Researcher: Which surface of the target does this binder cover?

Modeller: A largely helical patch, with exposed hydrophobic side chains bordered by charged ones, on large ribosomal subunit protein uL22c from Gracilaria tenuistipitata. The binder is a nanobody. All structures and outcomes here are computed predictions, untested by experiment.

Researcher: The target sequence is MTNKTTKIQATGKYVRLSTAKTRRVLNQIKGKKYQEAILILEFMTYKPCKIIKKILESAGNNALNLKYEKQNLIIKQAFANDGPKLKRFQPRAQGRAFRIQKPTCHITINLSIN

The starting nanobody is QLQLVESGGGLVQAGGSLRLSCTASGFTFRMGWFRQGPGKEREFVASIRDYSGSTYYADSVKGRFTISRDNAKNTLYLQMNSLKSEDTAVYYCATRARDKSGNEWGEYQAYWGKGTRVTVSS

Co-folded model of the target and the binder:
């Protein structure tokens, strides 16, 4: 038996965004056609939209490299998972440590052929 | 500051036609129509690029709606034909634009109108 799996996907790892806010945007584009999702992201004013659009465009370019047409692509999956928190101020010369925790997330977008 | 003013909404019978207009007060790059039905999320309807005139339509309106633009009037149109009760929504005009006050273009420079209500009676 032959078993062939073709993934049309892109990921953004360690993105400096909260997972919850990122998921709100991703839910707006799940199941949409590629071209529609790009337009939605261009017109939305939410902070994650720029980064999500870049990841989506990367997935779309991967599809073009495989000779698929963008008009036939739909967003099969779009999700975000928690990443590590960024901790930068360690240690100080005075012996005191100060840590600022900034959320990160990992964003994955999978495309399928309509 | 860029302003978008929609007009042309109203009550129309199923199968009827309606033309929406949206006048922009400044330079626009890409314009589009979105709509929000009762209890639904806002959804994309159609877009047009000012430079090329290229259009894109959501599948639900393709063949029934036509987006167009009069660059001299800086006005976006949506011709809606063969209207269905499912087309009942508040229709919003949107654009991506550079702020006339000199601010650079960015994700936060998207502009929206207040919307115009379309009701399609069954």

Numbering each chain sequentially, with no antibody scheme, what meets what?

Modeller: Target Phe43 is surrounded by binder Arg30, Phe34, Ala94, Arg96, Ala110 and Trp112. Target Leu39 lies against binder Arg30, Phe44, Ser47 and Tyr56. Salt bridges join binder Arg30 to target Glu42 and binder Asp59 to target Lys33. Each round is built on and compared with the reference, the best design so far.

Researcher: Round one is Ser47Ile/Arg96His. Binder Ser47, just before CDR2, rests on target Leu39. Arg96, at the base of CDR3, lies against target Glu42 and Phe43 and hydrogen-bonds to the Glu42 backbone. How well does the binder bind afterwards?

Modeller: Less well than before, the prediction says. The variant has no reliable placement on the target, so its contacts are unknown. Histidine may be too short for the hydrogen bond, or branched isoleucine may crowd target Leu39.

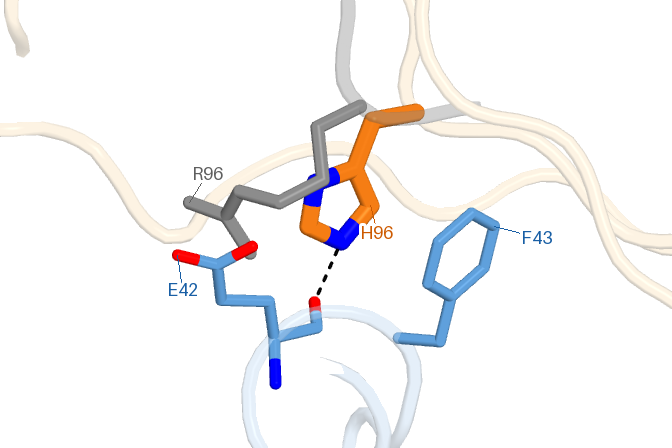
Arg96His beside target Glu42 and Phe43, with the old side chain gray, the new one orange and target residues blue. Here and below, any dashes link polar atoms that lie close in one sampled model; the text counts only contacts that most of the models share.

Researcher: Round two is Tyr51Arg/Arg96Tyr. Binder Tyr51, in CDR2, has no consistent target contact, while Arg96 meets target Glu42 and Phe43. Is this a tighter or a looser binder?

Modeller: Looser, as modelled, with no dependable bound arrangement. Losing the arginine's contacts is a plausible cause, though the two substitutions cannot be separated here.

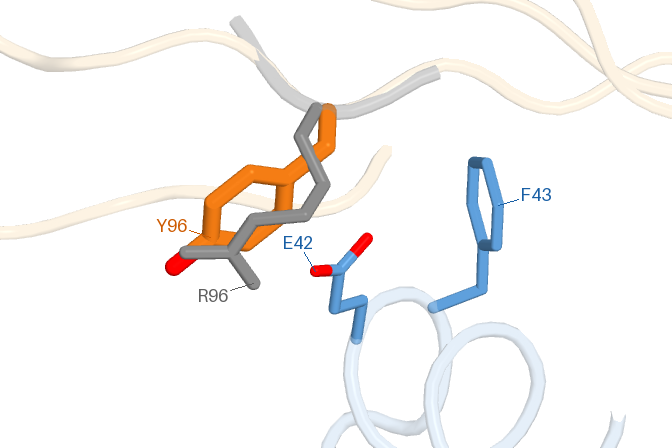
Arg96Tyr, overlaid on the reference pose, near target Glu42 and Phe43.

Researcher: Round three, Glu107Lys, reverses a CDR3 charge that only grazes target Lys50. Does it bind more tightly than the reference?

Modeller: No, predicted binding is essentially unchanged, and the starting design stays. The new lysine also just brushes target Lys50, while binder Trp112 loses a hydrogen bond to the backbone of target Phe43. Like charges might repel, but these flexible side chains can probably keep apart.

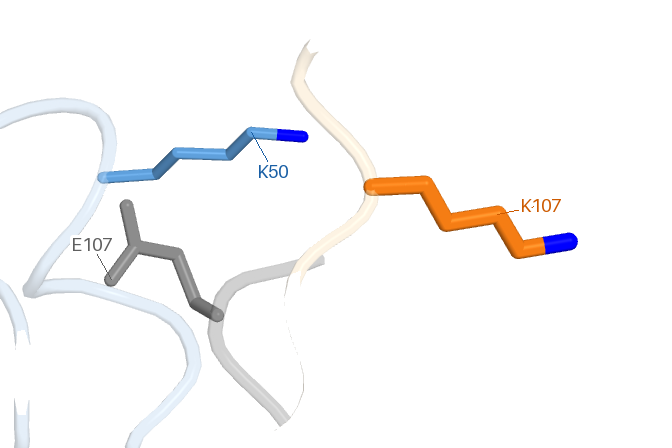
Glu107Lys near target Lys50, with the old binder overlaid on the new pose.

Researcher: Round four is Arg30Ile/Ala110Lys. Binder Arg30, at the end of CDR1, pairs with target Glu42 and lies across Leu39 and Phe43. Binder Ala110, late in CDR3, touches that same phenylalanine. What does this do to binding?

Modeller: It is predicted to weaken binding, and the binder's position becomes uncertain. Isoleucine cannot form the salt bridge, and lysine may be too long beside target Phe43. Either could be responsible.

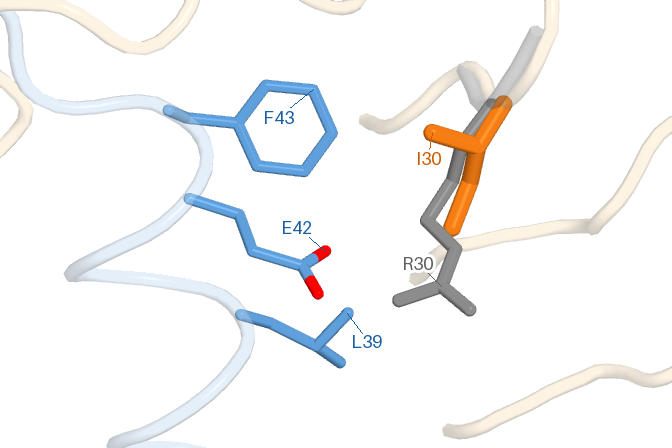
Arg30Ile, overlaid on the reference pose, with target Leu39, Glu42 and Phe43.

Researcher: Round five is Arg96Tyr alone, replacing the side chain that bonds to the backbone of target Glu42. What's that likely to do to binding?

Modeller: Diminish it, according to the prediction, with no trustworthy complex to inspect. So this substitution is unfavorable even without Tyr51Arg. A rigid ring presumably cannot imitate arginine, which lays a flexible stem along the target and donates a hydrogen bond from its tip.

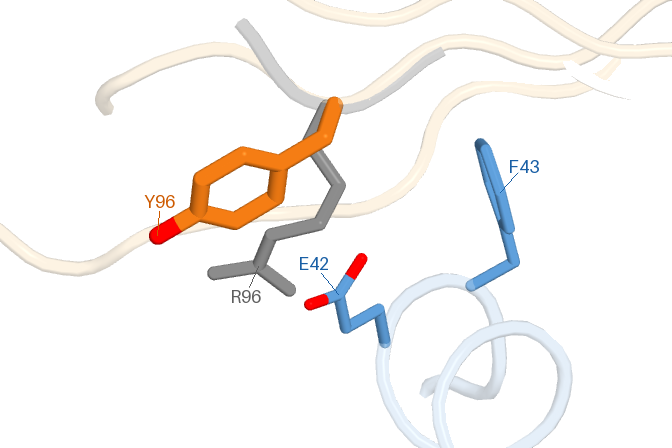
Arg96Tyr alone, superimposed on the reference pose, with target Glu42 and Phe43.

Researcher: Round six is Ala94Val/Arg96Gly. Both original residues touch target Phe43 from the base of CDR3, and the arginine also holds target Glu42. Were the binder to carry these, how would it fare?

Modeller: It is expected to fare worse than the reference. No clear binding mode emerges. Glycine removes the arginine's side chain and may loosen the loop, while valine could crowd the target's ring, but their shares are unknown.

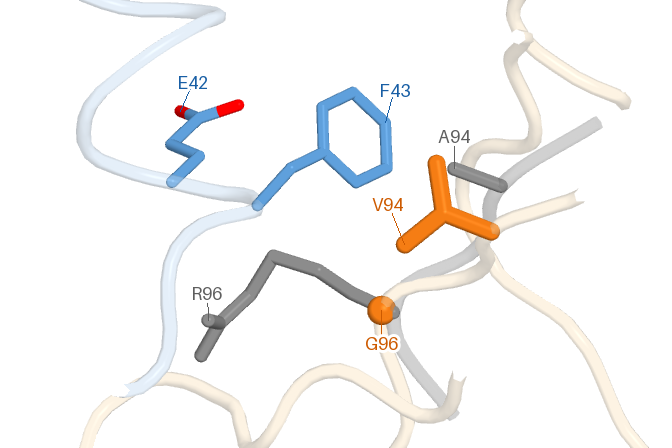
Ala94Val/Arg96Gly with target Glu42 and Phe43.

Researcher: Round seven is Arg30Tyr/Thr95Glu. Binder Arg30 makes the salt bridge to target Glu42, and binder Thr95 hardly reaches target Phe43. How well does this one bind?

Modeller: Probably less well, going by the prediction, and its contacts cannot be read reliably. Removing a positive charge and adding a negative one may suit the neighborhood of target Glu42 poorly.

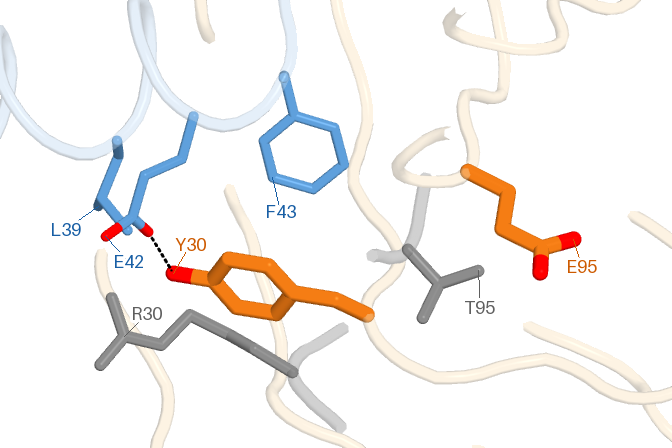
Arg30Tyr/Thr95Glu with target Leu39, Glu42 and Phe43.

Researcher: Round eight is Ser47Met, at the serine resting on target Leu39. Tighter or looser?

Modeller: Predicted looser, with no settled position on the target. Methionine beside leucine sounds like a good hydrophobic match, but binder Phe44 and Tyr56 already lie against that leucine, and a longer side chain may disturb the fit.

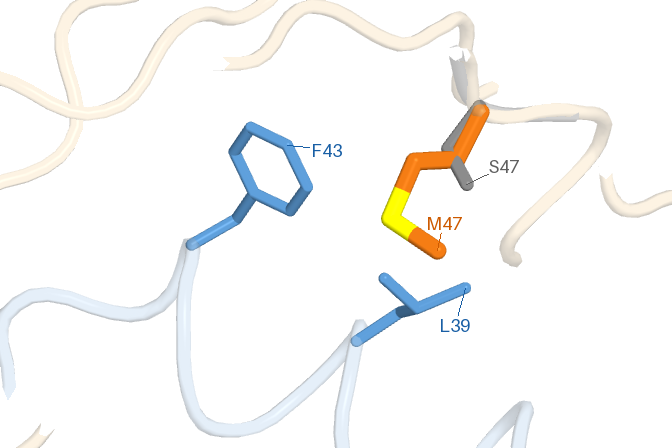
Ser47Met, overlaid on the reference pose, near target Leu39 and Phe43.

Researcher: Round nine is Ala110Tyr, where the binder's methyl group touches target Phe43. Does it bind more tightly?

Modeller: No, computed binding is weaker. The complex is too uncertain to show what tyrosine touches, but I suspect there is too little room for another ring.

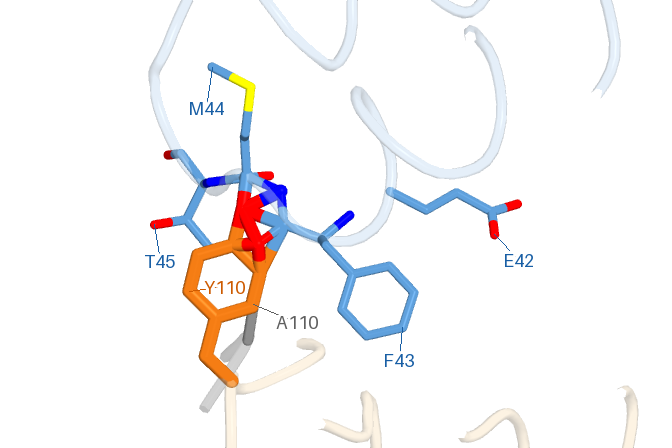
Ala110Tyr with target Glu42, Phe43, Met44 and Thr45.

Researcher: Round ten is Ala110Ser, at that same contact with target Phe43. What does it do to binding?

Modeller: It strengthens predicted binding, and this variant becomes the reference. Binder Ser110 still sits against target Phe43 and now hydrogen-bonds to its backbone. The likely advantage is a hydroxyl that satisfies a polar backbone group while adding very little bulk.

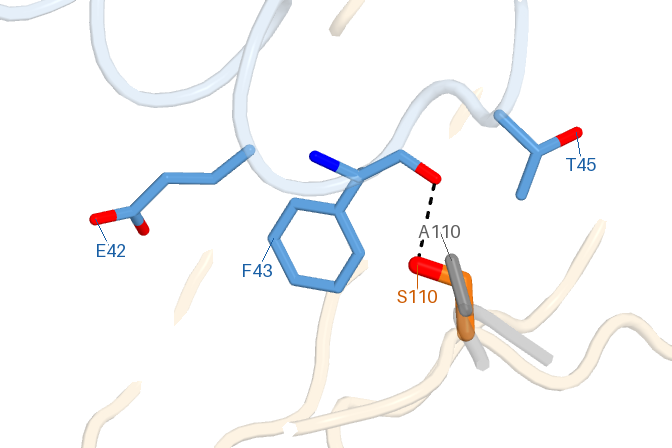
Ala110Ser with target Glu42, Phe43 and Thr45.

Researcher: Round eleven is Thr95Trp/Ser110His. Binder Thr95 skims target Phe43, and Ser110 has that backbone hydrogen bond. How would a binder carrying both fare?

Modeller: Far worse than the reference, as computed, and it cannot be placed with confidence. Histidine may be too large to reproduce the serine's bond, although the bulky tryptophan could contribute too.

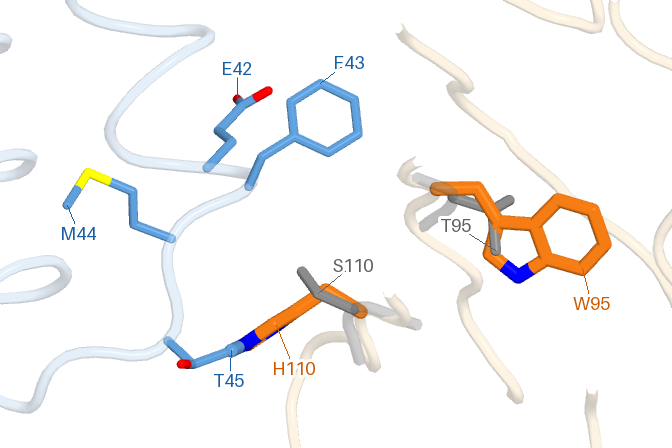
Thr95Trp/Ser110His with target Glu42, Phe43, Met44 and Thr45.

Researcher: Round twelve is Glu107Ile/Ser110Tyr. In the current reference, binder Glu107 forms a salt bridge with target Lys50, and Ser110 bonds to target Phe43. How well does it bind after these substitutions?

Modeller: Far less well in the prediction, with no credible bound structure. Isoleucine cannot keep the salt bridge, and tyrosine probably trades a well-placed hydrogen bond for crowding. That agrees with round nine, without showing how much each substitution costs.

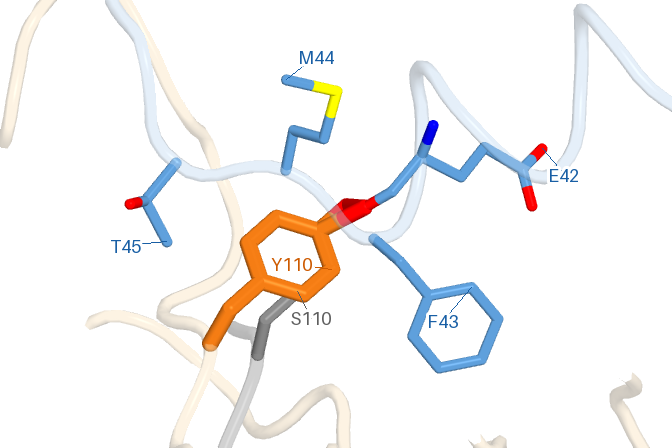
Ser110Tyr with target Glu42, Phe43, Met44 and Thr45.

Researcher: Round thirteen is Phe29Asn/Thr95Tyr. Binder Phe29, in CDR1, makes no lasting target contact, and Thr95 only brushes target Phe43. Is the variant tighter or looser?

Modeller: Tighter, as modelled, so both substitutions join Ser110 in the reference. Binder Asn29 has no stable contact either, and Tyr95 still only brushes target Phe43. The contacts do not explain the gain, and neither substitution can take the credit alone.

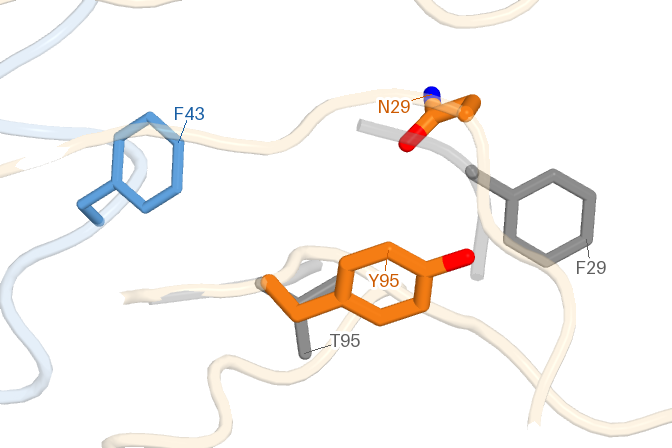
Phe29Asn/Thr95Tyr with target Phe43.

Researcher: Round fourteen is Arg96Leu. The arginine still lies along target Glu42 and Phe43 and bonds to the Glu42 backbone. Does the variant bind more tightly?

Modeller: No, binding is predicted to be weaker. Leucine keeps the packing against both residues but loses the hydrogen bond, and binder Ser47 comes away from target Leu39. This suggests that hydrophobic contact cannot replace the arginine's polar tip.

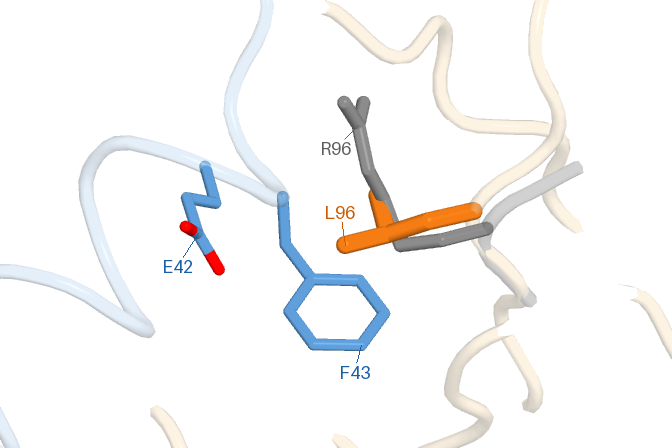
Arg96Leu with target Glu42 and Phe43.

Researcher: Round fifteen is Ser47Tyr, at the binder's small contact with target Leu39. What does that do to binding?

Modeller: It weakens modelled binding, even though the tyrosine reaches both Leu39 and Phe43 on the target. As may happen with isoleucine and methionine, the added bulk perhaps disturbs neighboring packing. Touching more of the target need not mean fitting it better.

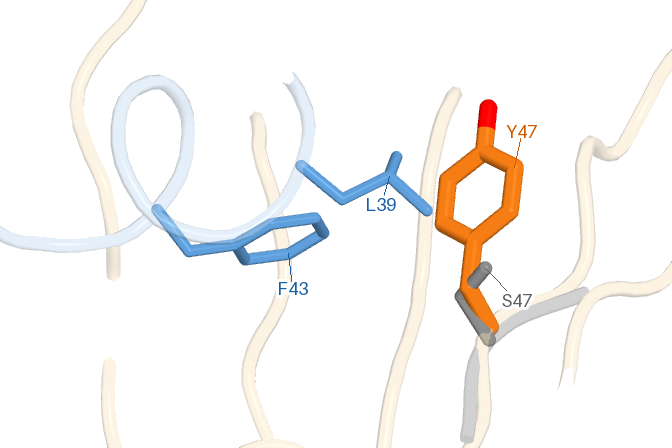
Ser47Tyr with target Leu39 and Phe43.

Researcher: Round sixteen is Ser52Asp/Tyr95Ala. Binder Ser52, in CDR2, has no persistent target contact, and Tyr95 grazes target Phe43. What's this likely to do to binding?

Modeller: The prediction is that it enhances binding, making this the reference. Binder Asp52 finds no regular partner, and Ala95 also just grazes target Phe43, so the contacts offer no explanation. The tyrosine ring appears dispensable, at least alongside Asp52.

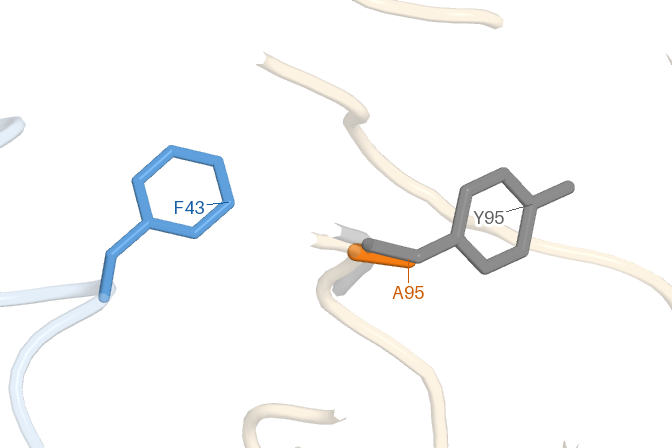
Tyr95Ala with target Phe43.

Researcher: Which design is best overall?

Modeller: The one carrying Phe29Asn/Ser52Asp/Thr95Ala/Ala110Ser relative to the start. It is predicted to bind far better than the starting nanobody, though confidence in its modelled interface is moderate. Its sequence is QLQLVESGGGLVQAGGSLRLSCTASGFTNRMGWFRQGPGKEREFVASIRDYDGSTYYADSVKGRFTISRDNAKNTLYLQMNSLKSEDTAVYYCAARARDKSGNEWGEYQSYWGKGTRVTVSS

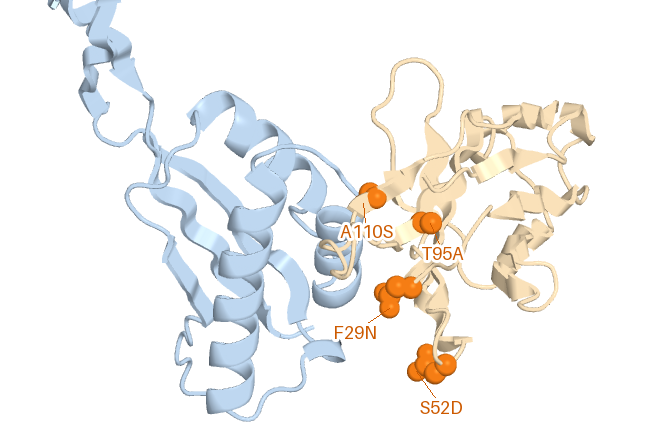
The whole final complex, with the target pale blue, the binder pale orange and side chains that differ from the start as orange spheres.

Researcher: So what does this target want from a binder?

Modeller: The predictions favor a close fit around target Leu39 and Phe43, combined with hydrogen bonds to the nearby backbone. At binder position 96 they favor arginine, which both packs and reaches the backbone of target Glu42. At binder 110 they favor a small hydroxyl side chain, and in the final design Ser110 bonds to the backbone of both target Glu42 and Phe43. Binder 47 does best as serine. Binder Arg30, paired with target Glu42, and the small Ala94 also look worth keeping, though they change only alongside other substitutions.

Binder Phe34, Phe44, Tyr56 and Trp112 supply aromatic packing, while binder Asp59 and Glu107 pair with target Lys33 and Lys50. Their roles rest mainly on the modelled structure, and reversing the charge at 107 makes little difference in the starting design. Binder positions 29, 52 and 95 accept change, without a clear chemical rule.

The predictions argue against replacing binder Arg96, giving up the positive charge at 30, or putting bulky side chains at 47 and 110, however inviting the hydrophobic target surface beside them looks.